# Fitting a minibinder to the helices of a FeoC domain

The surface this binder covers is mostly helical, with oily side chains lying among polar and charged ones. It belongs to a transcriptional regulator HTH-type FeoC domain-containing protein from Ignatzschineria. The 70-residue minibinder meets it with two strands, a loop and a helix.

Target sequence: MILIKLKAYVDREKEVPLGRLAHHFQMPEDLIANMMEHWVQKGLIQKQTSQCGQLDASLCGGCTSNCHTMAAPKATQTTVIYQAVEK

Starting binder: SEYSDYVKLPFTAPDDNTGERIDVILFMKEDGSEIKVKISNPPGKVYTVEELPKVNGTIYRYAKLAADNQ

Folding the sequences together gives this model.
């Protein structure tokens, strides 16, 4: 059953991005996300939302008074990551 | 309480004819013994896996993969 295989895969890998799950199981991300929500609601897998807003982690480029106040318009992505729960 | 024995799995899939994204809900028992699919357009219709190839081949493929028949 796919639900069991998803959990076993995450338990084995410890930390798996949603896109990797969708690719591995050859199913769309939204379907995979809802299957994983089954485990998240049971408390057996943790869901984290990771932002790729780390472009500022390279330090401000400097001269604009360290104010990338207009945080670059990130289009961006919110990356979902699933982690095995030890408890 | 309808489908309380089922895991409810919403997703979108393209219409075979138009490519338009349609909202789908896959209902699957935890043991994988039964799968039903509800498509929101036309609203309210529930399909068995055997009916899906006549309706949408992509949805059929995902339902078969969810059943884990391999």
């Amino acid at each position: 059953m796919i639900l069991i295989k998803l959990k076993a895969y995450v338990d084995r890998e410890k930390e798996v991005p949603l896109g990797r799950l969708a690719h591995h199981f050859q199913m769309p991300e939204d379907l995979i996300a809802n299957m994983m929500e089954h485990w998240v609601q049971k408390g057996l897998i943790q869901k984290q939302t990771s932002q790729c807003g780390q472009l500022d982690a390279s330090l401000c480029g400097g001269c604009t008074s360290n104010c990338h106040t207009m945080a670059a318009p990130k289009a961006t992505q919110t990356t979902v990551i699933y982690q095995a729960v030890e408890k | 309480s309808e489908y309380s024995d089922y895991v409810k799995l919403p997703f979108t899939a393209p219409d075979d004819n138009t490519g338009e994204r349609i909202d789908v809900i896959l209902f699957m028992k935890e043991d994988g013994s039964e799968i039903k699919v509800k498509i929101s357009n036309p609203p309210g219709k529930v399909y068995t896996v055997e009916e899906l190839p006549k309706v949408n081949g992509t949805i059929y493929r995902y339902a078969k993969l969810a059943a884990d028949n391999q």

Nothing here has been tested in the lab: the structures and all effects on binding are a model's predictions. Each round makes substitutions in the current lead, the best binder so far, and is compared with it.

## Round 1: L65V

L65, in the binder's second helix, rests against target M27. What happens when it shortens to valine?

Predicted affinity holds about level, so the starting design remains the current lead. Valine still reaches target M27, suggesting that leucine's extra length adds little.

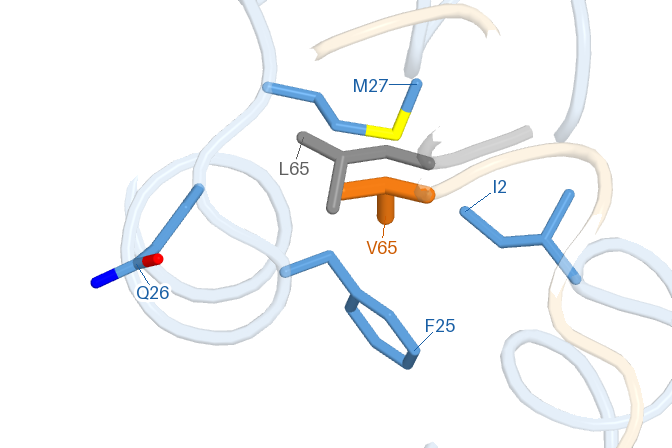
L65V near target F25, Q26 and M27, with the old side chain gray, the new one orange and target residues blue. Dashes in these pictures mark polar contacts in a single prediction; the description keeps to bonds found in a majority of the models.

## Round 2: L9M and P10T

On the binder's first strand, L9 contacts target L31, N34 and M35, while P10 lies against target N34 and hydrogen-bonds to it through the backbone. How do methionine and threonine fare here?

The variant is predicted to bind worse and is dropped. It cannot be placed reliably on the target, so the cause is unclear.

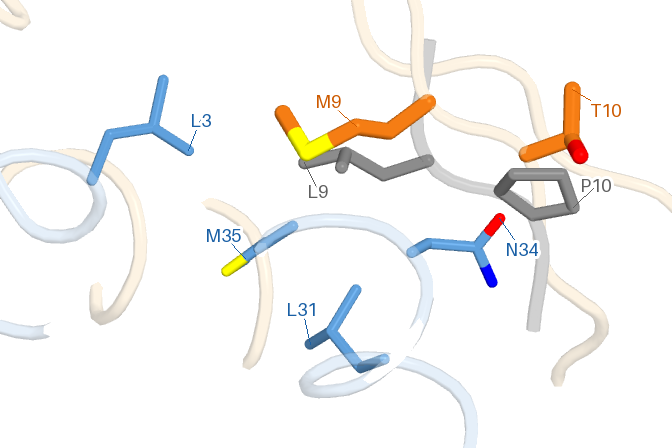
L9M and P10T with target L3, L31, N34 and M35.

## Round 3: L26M and G32S

Binder L26, on the second strand, has no consistent target contact, and loop residue G32 only grazes target M1. What do methionine and serine bring?

Predicted affinity rises, and both substitutions enter the current lead. Serine hydrogen-bonds to the backbone of target M1 and I2, while methionine brushes target L31. Elsewhere, binder A66 engages target M1 and I2, binder E30 reaches target W39, and binder L65 leaves target M27. A better grip on the target's N-terminus may help, though neither substitution is tested alone.

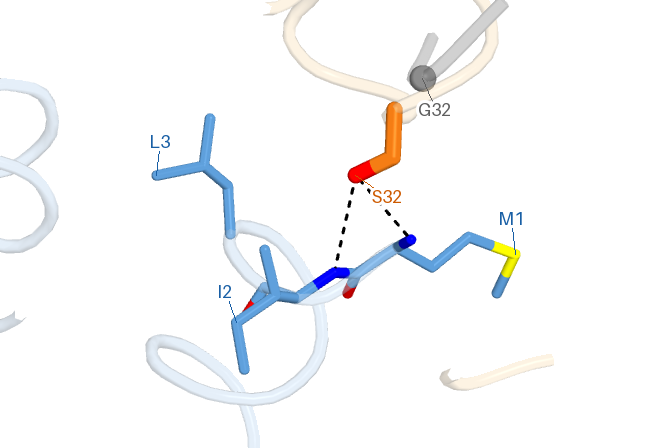
G32S beside target M1, I2 and L3.

## Round 4: E20K and P42D

Neither E20, on the binder's second strand, nor P42, in a binder loop, steadily touches the target. Does changing their charges matter?

This pair is predicted to bind worse and is discarded. The new residues also stay clear of the target, yet contacts shift elsewhere, with binder L9 losing target L31 and binder F11 losing target D30. Any effect is presumably indirect.

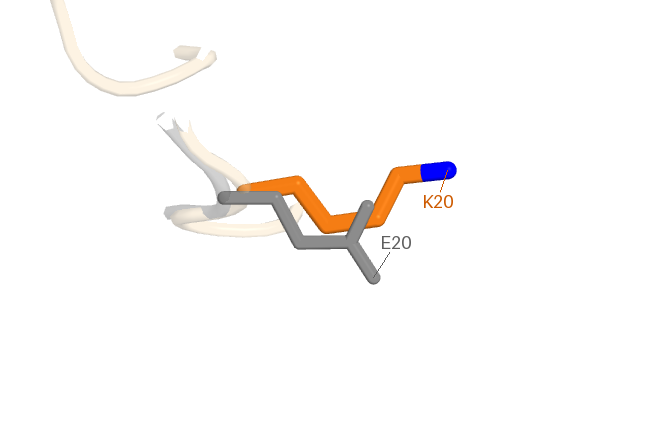
E20K, with the old binder laid onto the new pose and no target residue near enough to draw.

## Round 5: A67L

A67, in the binder's second helix, just brushes target M1. What does a larger hydrophobic side chain do?

Predicted affinity is essentially unchanged, and alanine stays. Leucine finds no steady partner, so its bulk probably goes unused.

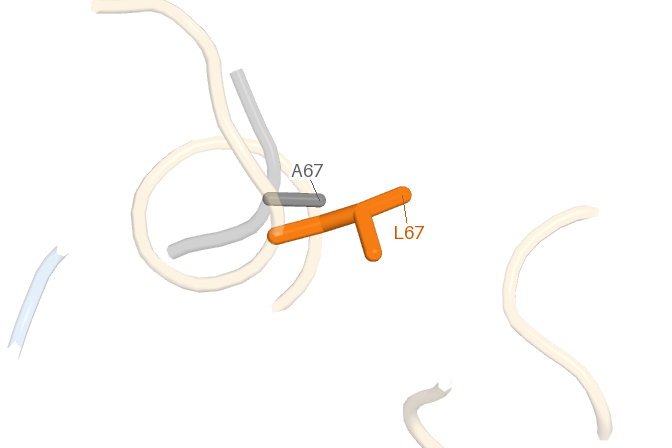
A67L, with no target residue near enough to draw.

## Round 6: D31N

Binder loop residue D31 lightly touches target M1 and I4. What follows from swapping its acid for an amide?

Predicted affinity falls, so aspartate is retained. Asparagine keeps the same light contacts, but the binder's first strand loses some packing against target D30, L31 and N34. Aspartate may help shape the loop or complement the target's positive N-terminus.

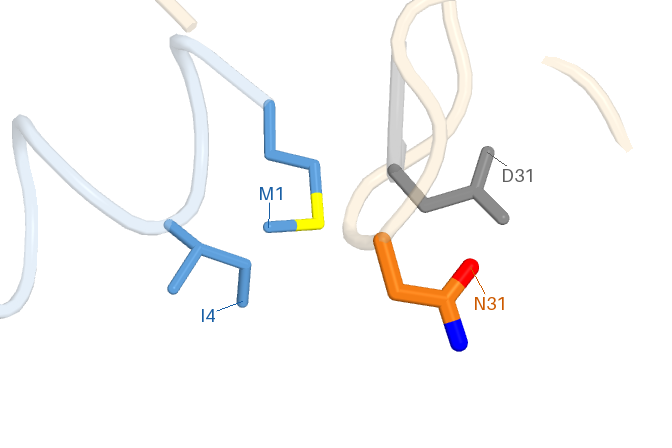
D31N near target M1 and I4.

## Round 7: L9F and P10I

Binder L9 sits against target L31, N34 and M35, and binder P10 against target N34. How does the strand respond to phenylalanine and isoleucine?

The design is predicted to bind worse, and the current lead stands. Phenylalanine trades target L31 for L3 and H38, both of which binder V7 loses. Isoleucine keeps only the backbone bond to target N34. The ring may crowd out its neighbor, although either substitution could be responsible.

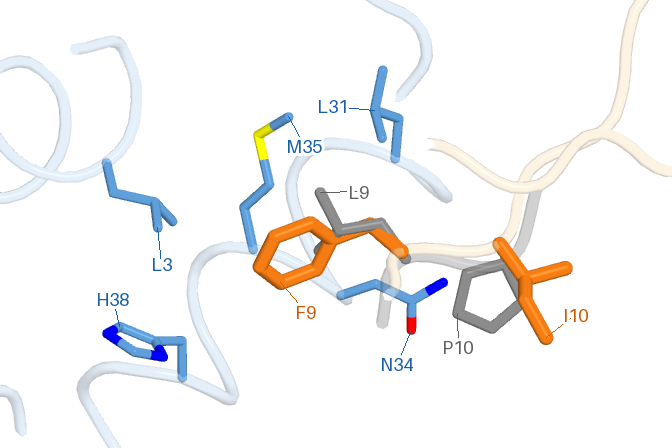
L9F and P10I among target L3, L31, N34, M35 and H38.

## Round 8: P10K and F27Y

Binder P10 contacts and hydrogen-bonds to target N34, whereas F27, on the binder's second strand, has no stable target partner. What comes of lysine and tyrosine?

Predicted affinity falls, and neither is adopted. Lysine only skims target N34, and tyrosine makes no steady contact. The backbone bonds from binder position 10 to target N34 and from binder T12 to target D30 disappear, suggesting a loosened strand.

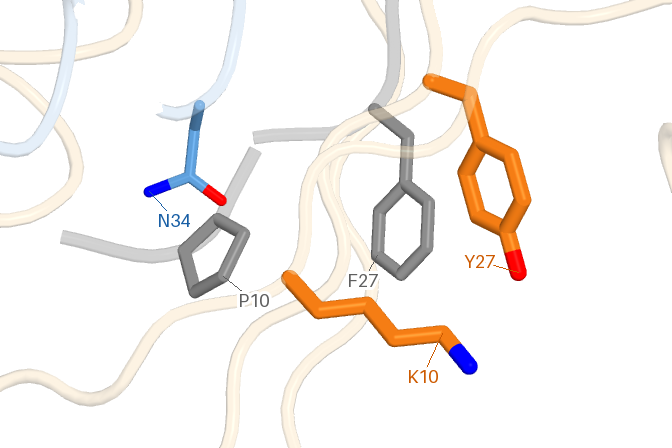
P10K and F27Y, with target N34.

## Round 9: D31V

Binder D31 makes glancing contact with target M1 and I4. How does hydrophobic valine compare?

It is predicted to bind far worse and is rejected. No dependable pose emerges. As with asparagine, losing aspartate's charge or its influence on the loop may be the cost.

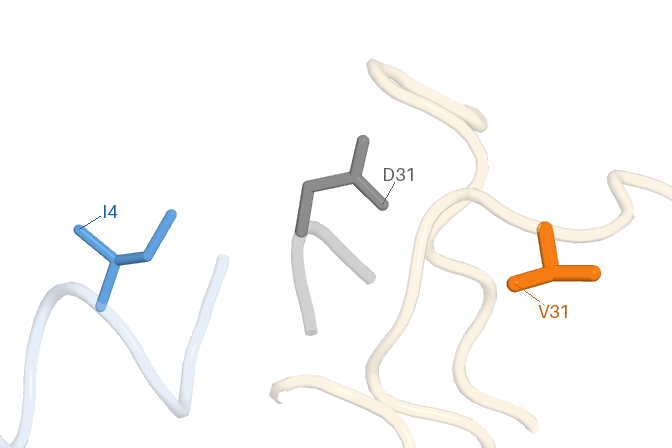
D31V near target I4, with the variant laid onto the earlier pose.

## Round 10: L9A

Binder L9 contacts target L31, N34 and M35. What if it is trimmed to alanine?

Predicted affinity rises, making this the current lead. Alanine still touches target N34 and M35, while binder M26 now settles against target L31 and binder M28 against target M35. A small residue seems to leave these methionines room. The gain comes even though binder S32 loses its hydrogen bonds and binder M28 leaves target I2.

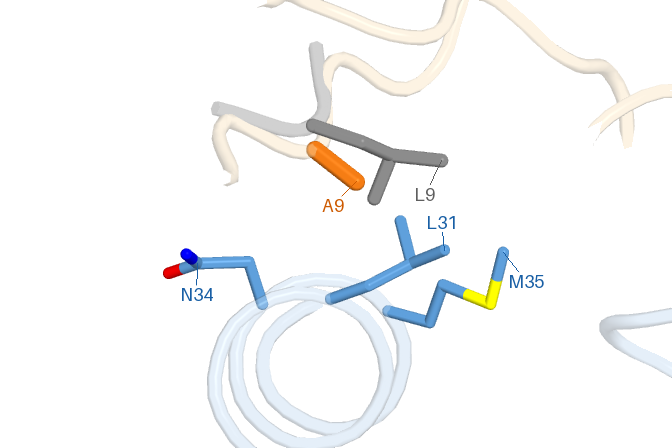
L9A facing target L31, N34 and M35.

## Round 11: F11W and D31E

F11, on the binder's first strand, lies against target D30 and L31, and binder D31 grazes target M1. What happens when both grow, to tryptophan and glutamate?

Predicted affinity falls sharply, so both are left behind. The pose is too uncertain to interpret. Glutamate preserves the charge, so its length, tryptophan's bulk or both may be at fault.

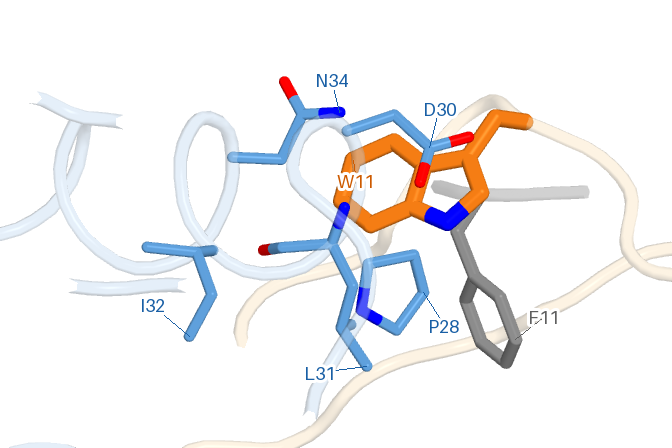
F11W near target P28, D30, L31, I32 and N34, with the variant laid onto the earlier pose.

## Round 12: E2P, P10K and A67R

Binder E2, in a loop, has no lasting target contact, binder P10 contacts and hydrogen-bonds to target N34, and binder A67 brushes target M1. What do proline, lysine and arginine do together?

The trio is predicted to bind better and joins the current lead. Lysine retains the backbone bond to target N34, unlike in round 8, where it accompanies L9 and Y27 in the binder. Proline has no steady partner, and arginine merely grazes target M1. These contacts do not explain the gain or single out a substitution.

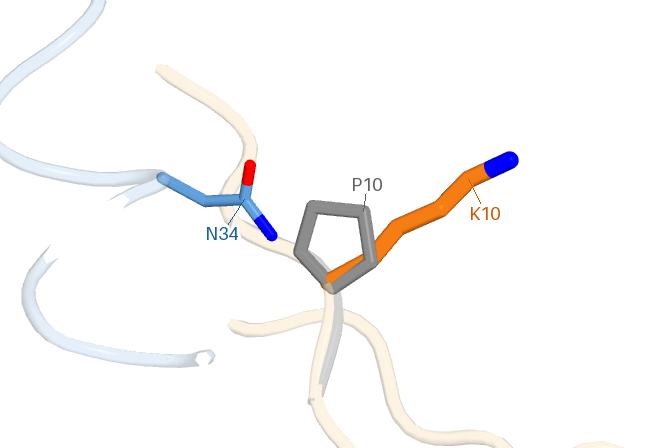
P10K beside target N34.

## Round 13: A9T, F11V and N69S

Binder A9 touches target N34 and M35, binder F11 covers target D30 and L31, and binder loop residue N69 meets target I2. How do threonine, valine and serine perform?

They are predicted to bind much worse and are not kept. Threonine adds contact with target L31, and serine hydrogen-bonds to the backbone of target I2. However, valine loses target D30, as does binder T12's backbone bond. Loosening this end of the strand may outweigh the additions.

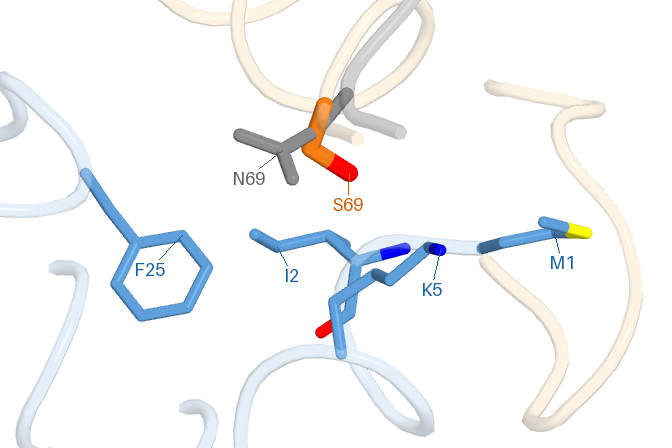
N69S with target M1, I2, K5 and F25.

## Round 14: E30D

Binder loop residue E30 lies against target H38 and W39, hydrogen-bonds to that histidine and forms a salt bridge with target K42. What does a shorter acid change?

Predicted affinity falls, so glutamate stays. Aspartate gives up all those interactions and rests on target L3 and I4 instead. It is probably too short to reach the polar partners.

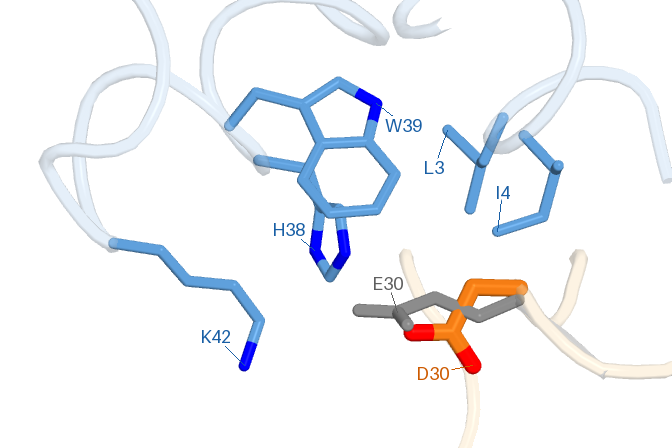
E30D among target L3, I4, H38, W39 and K42.

## Round 15: V7N, S32M and L65I

Binder V7, on the first strand, contacts target L3 and H38. Binder S32 skims target M1, and binder L65 now rests on target Q26. What is the effect of asparagine, methionine and isoleucine, respectively?

Predicted affinity falls steeply, and the current lead is kept. Methionine contacts target M1 and I2, and isoleucine adds target M27, but asparagine hardly reaches valine's former partners, and binder A9 loses target M35. A polar group on this greasy patch is one plausible cause.

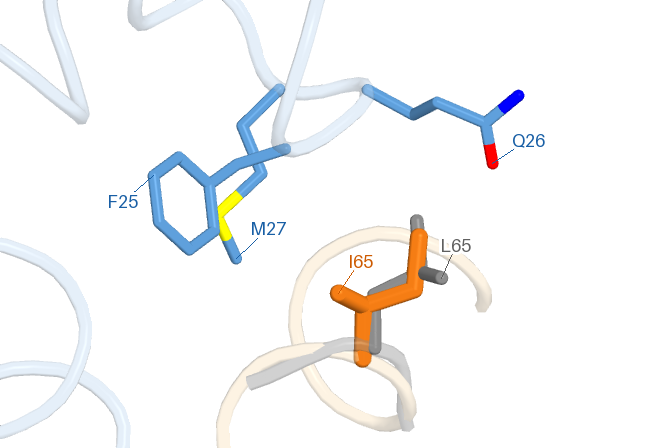
L65I beside target F25, Q26 and M27.

## Round 16: M26K, L65R and N69S

Binder M26, L65 and N69 contact target L31, Q26 and I2, respectively. How do lysine, arginine and serine fare in their places?

This variant is predicted to bind far worse and is set aside. It has no trustworthy pose. Placing a charge against target L31 could be costly, but the three effects cannot be separated.

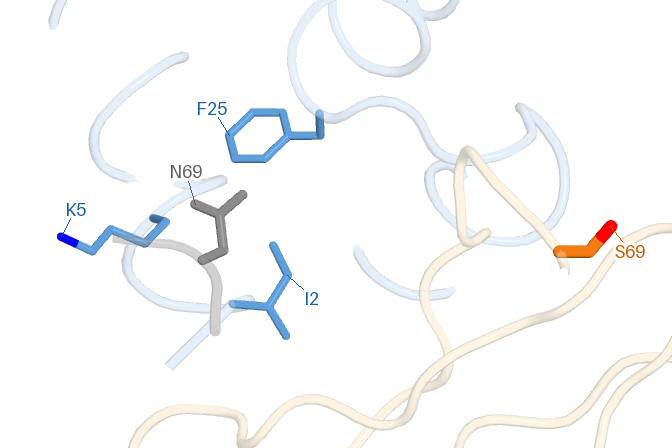
N69S near target I2, K5 and F25, with the variant laid onto the earlier pose.

## What the target wants

The best design comes from round 12 and carries E2P, L9A, P10K, L26M, G32S and A67R. It is predicted to bind far better than the start, with a confidently modelled interface.

Final binder: SPYSDYVKAKFTAPDDNTGERIDVIMFMKEDSSEIKVKISNPPGKVYTVEELPKVNGTIYRYAKLARDNQ

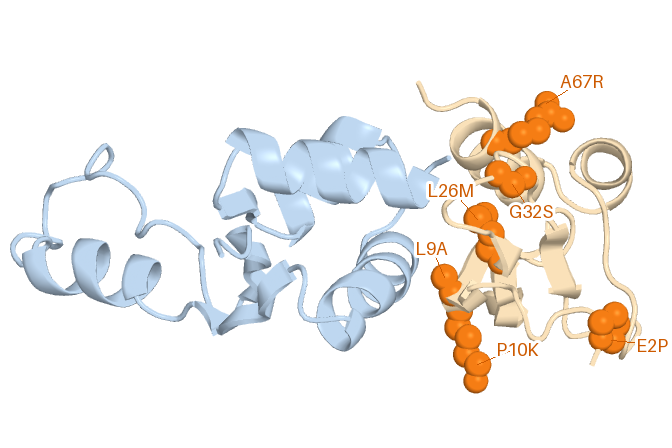
The final complex, with the target pale blue, the binder pale orange and side chains that differ from the start as orange spheres.

The predictions favor a hydrophobic center: binder V7 against target L3 and H38, F11 against target D30 and L31, and binder M26 and M28 over target L3, L31 and M35. Binder position 9 does best small, while the backbone at positions 10 and 12 hydrogen-bonds to target N34 and D30.

In the binder's loop, the predictions favor glutamate at 30, long enough for target H38 and K42, and aspartate at 31. Binder Y62, L65, A66 and N69 complete the interface along target I2, Q26, M27 and P28.

The changes to avoid most clearly are shortening binder E30 and neutralizing binder D31. Bulk at binder position 9, replacement of F11, and polar residues at 7 or 26 also look unfavorable, though that evidence comes mostly from combined substitutions.